User: What surface does this 67-residue minibinder cover on its target, a Dimethylamine monooxygenase subunit DmmA-like C-terminal domain-containing protein from Bacillaceae?

Target: MTEAVFVPGKRKYVFCSDLEGMKLLFNVIEQVKEEGRPYEIFKIEENQDCLELGELLKKQKMGTHLYVALPYAELEKVRKTAEEIGFTEEETQYIGYGKKVKRIFCCRCHGMNETADVQADILCSQCGLELSISDHYSVFHNAFLGYVSKL

Starting binder: SREPLRREFRSFIETILSFIPPDRTDDARRIIYGFRRSPVQADPEMAAIAPELRRIANEVLAEHEAQ

Folding the sequences together gives this model.
């Protein structure tokens, strides 16, 4: 788990988080406030469309430092959005919490899936096959094999 | 010709086996023969040659187990 680190001297700070993630950002937010720096807080809610987040991030100018605090299962989607918009690693911090996700290789279509709960079956996002998660891991794919355990 | 279908199926099996060590080959058999919505079952052209695909699966599994 990565701890949020205050980086002084930025033009503006943007915090994207859900309620639990705000606890992880609290100290950094308080430090930004103490320095009187411009900041913006974007609260992410469970069923929230990434479109609003993308629009917020597109409006940001050079010198903006971005903090994202979300469950591990939600981070990769936001990371991809921020990178596509142009945020670099030096401009961002991603703080995950909760159960880490595991990658699941679909035995039928070879699609990659993610889940935080390896005890539960999943539906392959690519082909719709119902997958049980095996204990067989591939270093090459960085994934566990998903297979059919029912007839 | 059906050669592309046979090559595709063999590749599919070999990919699954890249996750499974030779001494766990019975797990692979369960996975491969337990497919409810496998490419074989979902594709009429694959279904038409199912006996041959089973033979290919048995050959590949035997080769894997022998390693």
């Amino acid at each position: 788990m990565t701890e949020a680190v205050f980086v002084p001297g930025k033009r503006k700070y943007v915090f994207c988080s859900d309620l639990e993630g705000m606890k992880l950002l609290f100290n950094v937010i308080e430090q930004v406030k103490e320095e009187g720096r411009p900041y913006e807080i974007f609260k992410i809610e469970e069923n929230q469309d990434c479109l609003e987040l993308g629009e917020l991030l597109k409006k940001q100018k050079m010198g903006t430092h971005l903090y994202v605090a979300l469950p591990y299962a939600e981070l990769e989607k936001v990371r991809k959005t921020a990178e596509e918009i142009g945020f670099t690693e030096e401009e961002t911090q991603y703080i995950g919490y909760g159960k880490k996700v595991k990658r699941i290789f679909c035995c039928r279509c070879h699609g990659m899936n993610e889940t935080a709960d390896v005890q539960a079956d999943i539906l392959c996002s690519q082909c719709g096959l119902e997958l049980s998660i095996s204990d067989h891991y591939s270093v090459f794919h960085n994934a566990f094999l998903g297979y059919v355990s029912k007839l | 010709s059906r050669e592309p279908l046979r090559r595709e199926f063999r590749s599919f099996i070999e990919t699954i086996l890249s996750f499974i060590p030779p001494d766990r080959t019975d797990d692979a058999r369960r996975i491969i023969y337990g497919f409810r919505r496998s490419p074989v079952q979902a594709d009429p052209e694959m279904a038409a040659i199912a006996p041959e695909l089973r033979r290919i699966a048995n050959e590949v599994l035997a080769e894997h187990e022998a390693q």

Model: It covers strands and loops that mix hydrophobic side chains with histidines and charged groups. All structures and binding outcomes here are computed, not measured. Residues cited above 100 are the target's, and the rest are the binder's.

User: F19 sits against F105, H136, Y137, S138, H141, F144 and L145. Should F to Y at position 19 enhance or reduce affinity?

Model: It is expected to reduce it, so the start remains the incumbent, the best design so far. No reliable pose emerges; the added hydroxyl may be hard to bury.

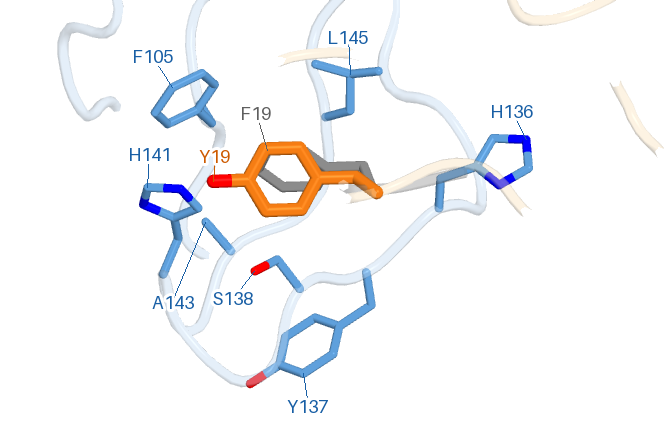
F to Y at position 19, overlaid on the earlier pose, with the old side chain gray, the new orange, and target residues including F105 and H141 blue. Throughout, dashed lines are the polar contacts of just the one model drawn; the text goes by what most predictions agree on, which may be fewer bonds.

User: What happens with F to A at position 19, in that same pocket?

Model: Predicted affinity falls. The binder's placement is uncertain, but alanine probably leaves the ring's space empty.

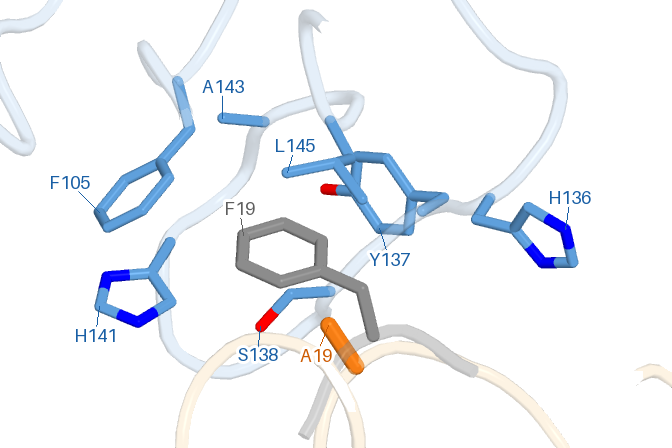
F to A at position 19, overlaid on the earlier pose near F105 and L145.

User: D27 touches and hydrogen-bonds to H136, near the like-charged D135. What's the verdict on D to L at position 27?

Model: Unfavorable: weaker predicted binding, with no dependable pose. Losing the hydrogen bond may outweigh any relief from repulsion.

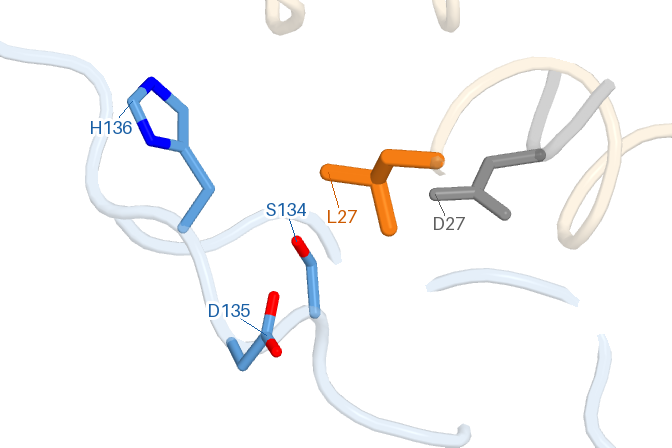
D to L at position 27, beside D135 and H136.

User: I20, in a loop, rests on H136. Should I to F at position 20 help or hurt?

Model: It is expected to hurt binding. The geometry is unresolved, though the ring may be too bulky.

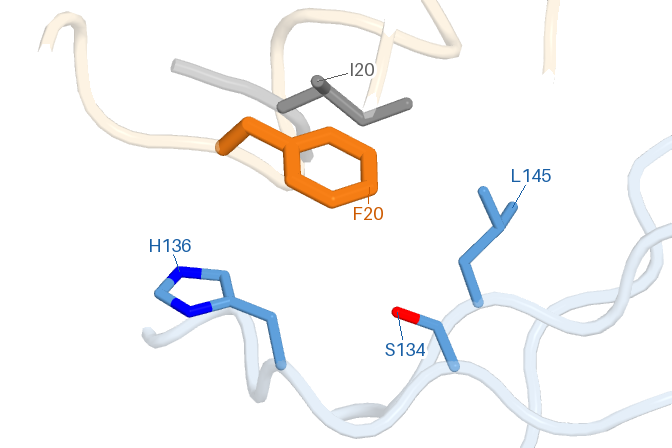
I to F at position 20, beside H136 and L145.

User: What does I to V at position 20 do at that contact?

Model: Modelled affinity falls, again without a trustworthy pose. Since larger and smaller both lose, isoleucine's shape seems to suit the site.

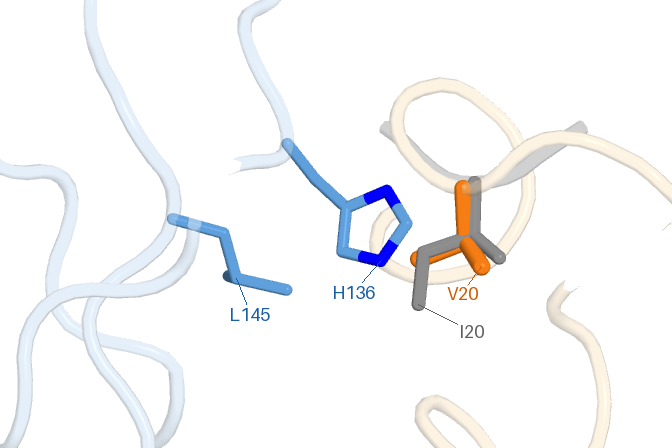
I to V at position 20, overlaid on the earlier pose near H136 and L145.

User: Loop residue R24 forms a salt bridge with D135 and leans on H136. How does R to A at position 24 fare?

Model: Favorably: predicted binding strengthens, and this design becomes the incumbent. A24 only grazes H136, but F12 now meets H110, I16 meets L145, and R30 hydrogen-bonds to Y147. F35 leaves V148 and R36 leaves L151. Removing the long arginine may let both helices settle into a better fit.

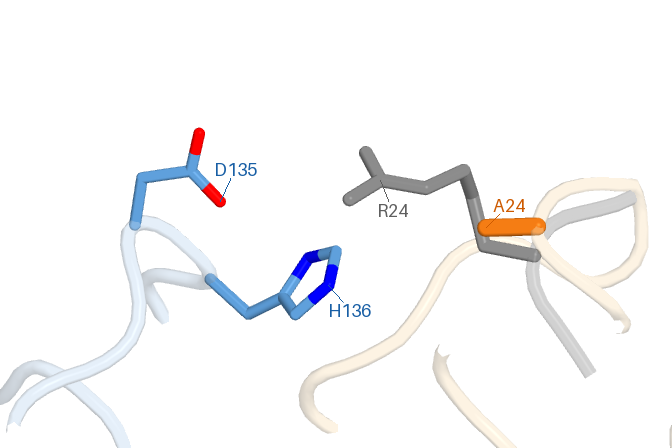
R to A at position 24, beside D135 and H136.

User: R30, in helix 2, lies against Y147 as it makes that bond. Is R to E at position 30 enhancing or reducing?

Model: It is expected to reduce affinity greatly, and no pose is convincing. Reversing the charge may disturb the Y147 contact or repel the binder's own D27.

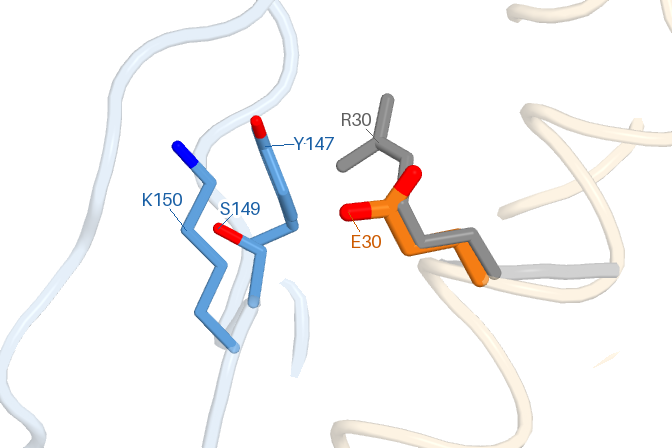
R to E at position 30, beside Y147 and K150.

User: F19 retains its neighbors except Y137. What happens with F to S at position 19?

Model: Predicted affinity falls sharply. The pose is uncertain; small, polar serine presumably cannot replace the aromatic packing.

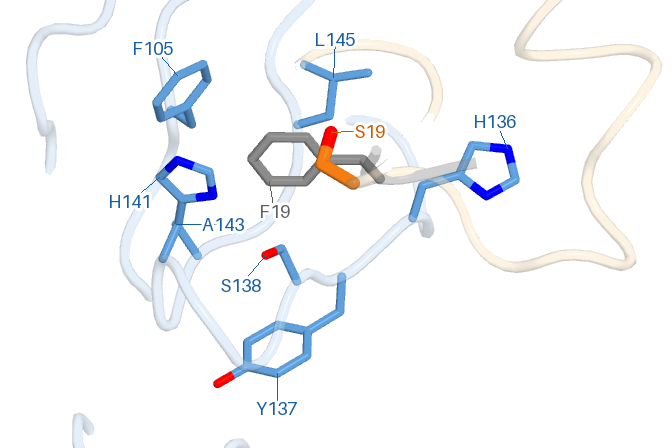
F to S at position 19, overlaid on the earlier pose near F105 and H136.

User: P39, in helix 2, touches R108. What's the verdict on P to V at position 39?

Model: Favorable: stronger predicted binding, so V39 joins A24 in the incumbent. Valine makes no consistent target contact here, so contacts don't explain the gain. Replacing proline may relax the helix.

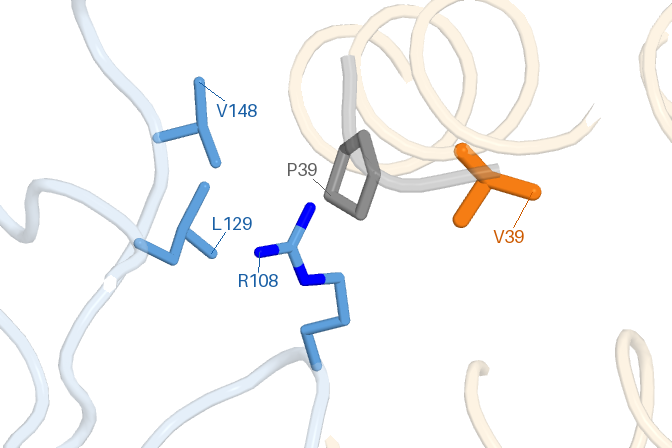
P to V at position 39, beside R108, L129 and V148.

User: R37, in the same helix, rests on L151. Should R to K at position 37 raise or lower affinity?

Model: Neither is expected, and the incumbent stays. Lysine also reaches L151, suggesting either long, positive side chain serves.

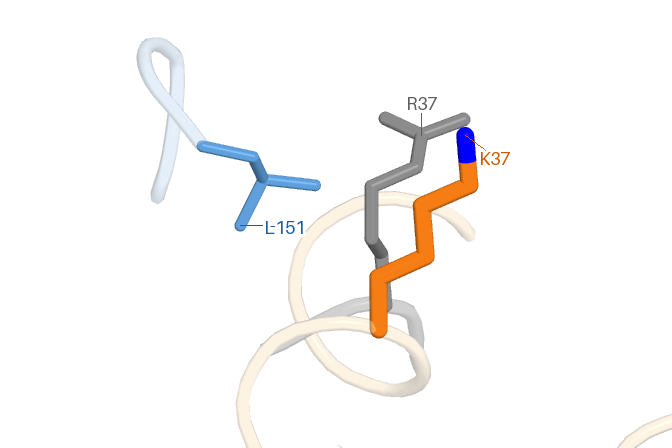
R to K at position 37, beside L151.

User: Loop residue P21 just brushes H136. What happens with P to Y at position 21?

Model: Computed affinity holds about steady, and the change isn't kept. Tyrosine finds no lasting partner. D27 gains packing against H136, and S38 gains a backbone hydrogen bond to R108 and contact with L129, while R30 loses its bond to Y147. These shifts may cancel.

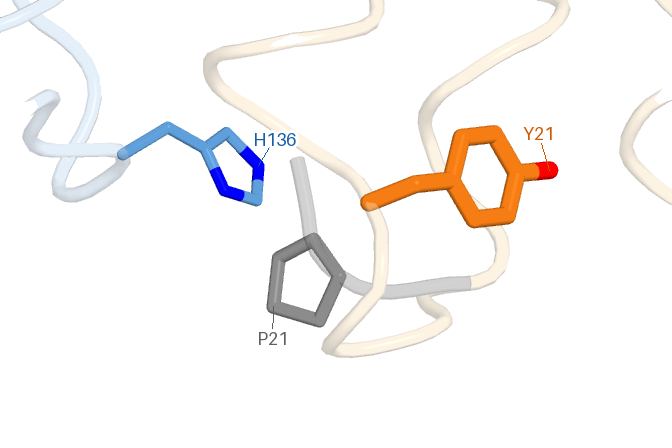
P to Y at position 21, beside H136.

User: Back in the pocket by F105 and L145, how does F to T at position 19 fare?

Model: Very unfavorably: much weaker predicted binding, with no reliable placement. Threonine's short branch probably cannot span the pocket.

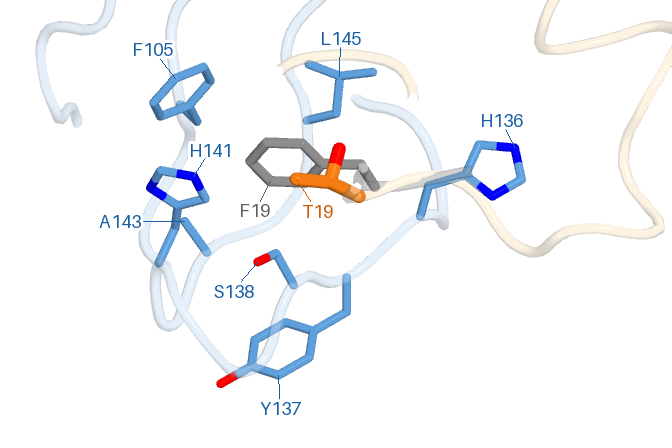
F to T at position 19, overlaid on the earlier pose near F105 and L145.

User: F12, in helix 1, lies against R108 and H110. Should F to K at position 12 enhance or reduce affinity?

Model: A large reduction is expected. No clear pose emerges, but lysine removes a flat packing surface and may repel R108.

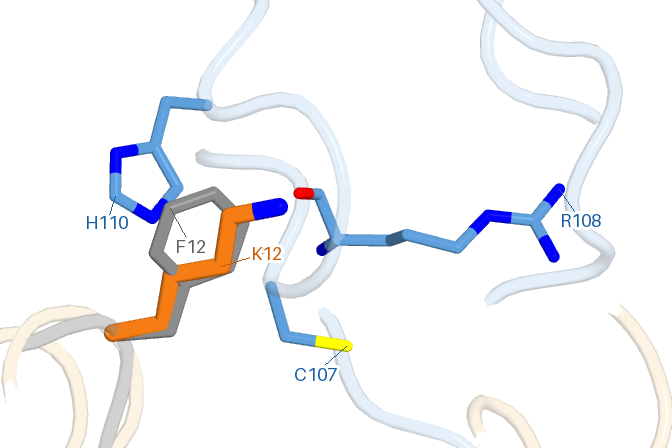
F to K at position 12, overlaid on the earlier pose near R108 and H110.

User: I13, also in helix 1, has no persistent target contact. What happens with I to A at position 13?

Model: Predicted affinity rises, and the incumbent takes on A13. It doesn't engage the target either, but F12 gains C109, while S38 meets L129 and makes a backbone hydrogen bond to R108. The benefit looks indirect, perhaps through alanine's preference for helices.

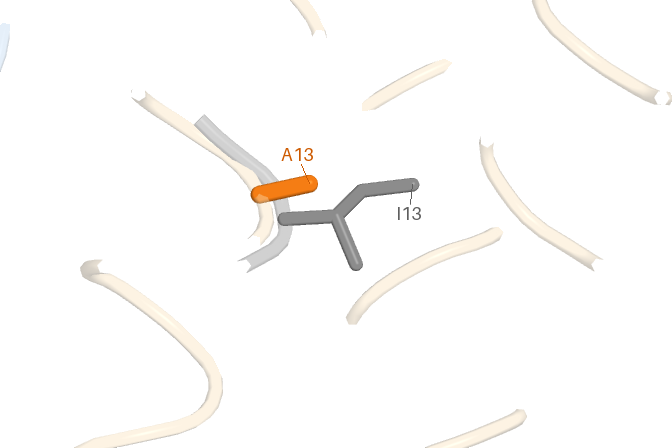
I to A at position 13, with no target residue close enough to draw.

User: I16 nestles against C107 and L145. What's the verdict on I to W at position 16?

Model: Unfavorable: far weaker modelled binding. The binder has no dependable pose, probably because tryptophan overcrowds the site.

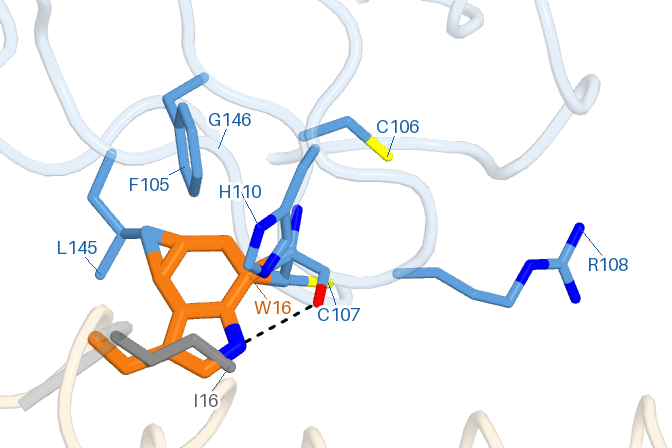
I to W at position 16, beside C107, H110 and L145.

User: Should G in the F105 pocket, through F to G at position 19, help or hurt?

Model: It is expected to hurt binding badly, and placement is unresolved. Glycine removes the side chain and may also loosen helix 1.

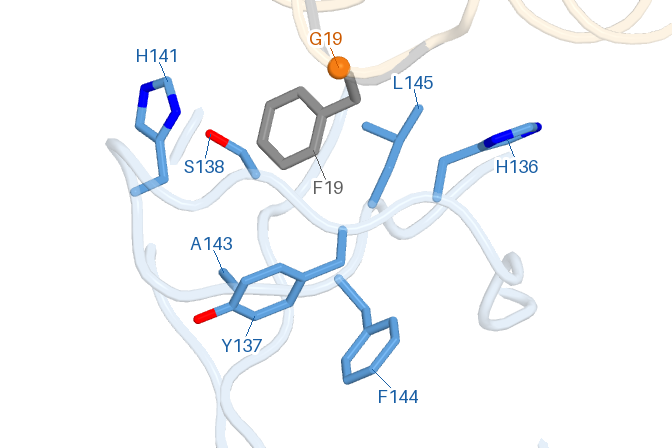
F to G at position 19, overlaid on the earlier pose near H136 and F144.

User: I31, in helix 2, touches L145 and Y147. What happens with I to L at position 31?

Model: Predicted affinity falls steeply. Leucine keeps Y147 but loses L145, and A42 comes away from R108. Moving the branch point may shift how the helix sits.

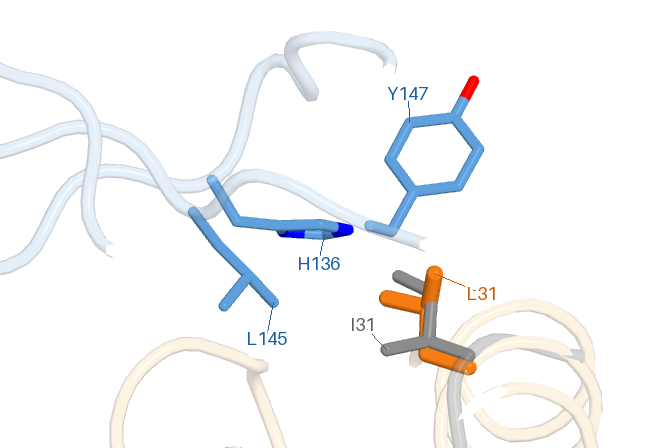
I to L at position 31, beside L145 and Y147.

User: Which design is best overall?

Model: The incumbent, combining R to A at position 24, P to V at position 39 and I to A at position 13. It is predicted to bind far better than the start, with a confidently modelled interface in which V39 does touch R108.

Its sequence: SREPLRREFRSFAETILSFIPPDATDDARRIIYGFRRSVVQADPEMAAIAPELRRIANEVLAEHEAQ

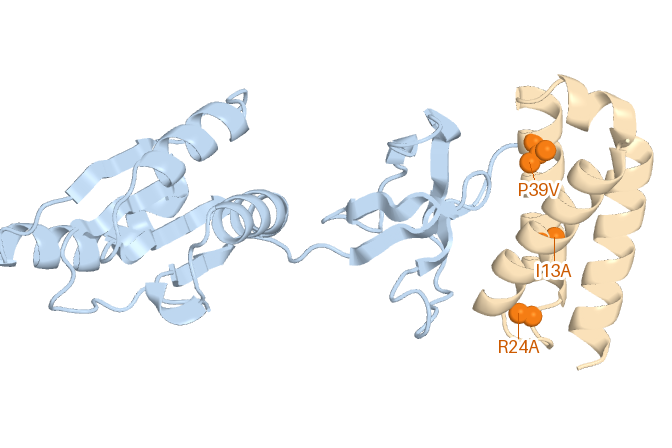
The final complex, with the target pale blue, the binder pale orange, and side chains that differ from the start as orange spheres.

User: What does this target want from a binder?

Model: The predictions favor closely fitted hydrophobic side chains: phenylalanine at 19 among F105, H136, F144 and L145, phenylalanine at 12 against R108 and H110, and isoleucines at 16, 20 and 31 around L145. At the edges, they favor keeping D27 for its hydrogen bond to H136, and arginine over glutamate at 30, although its bond to Y147 is absent from the final interface. Position 37 accepts arginine or lysine against L151. T15, F35, S38 and A42 also make contact but are untested.

They also favor alanine at 13 and 24 and valine at 39, apparently for indirect reasons. They disfavor shrinking or hydroxylating F19, putting lysine at 12, and resizing or rebranching the interface isoleucines.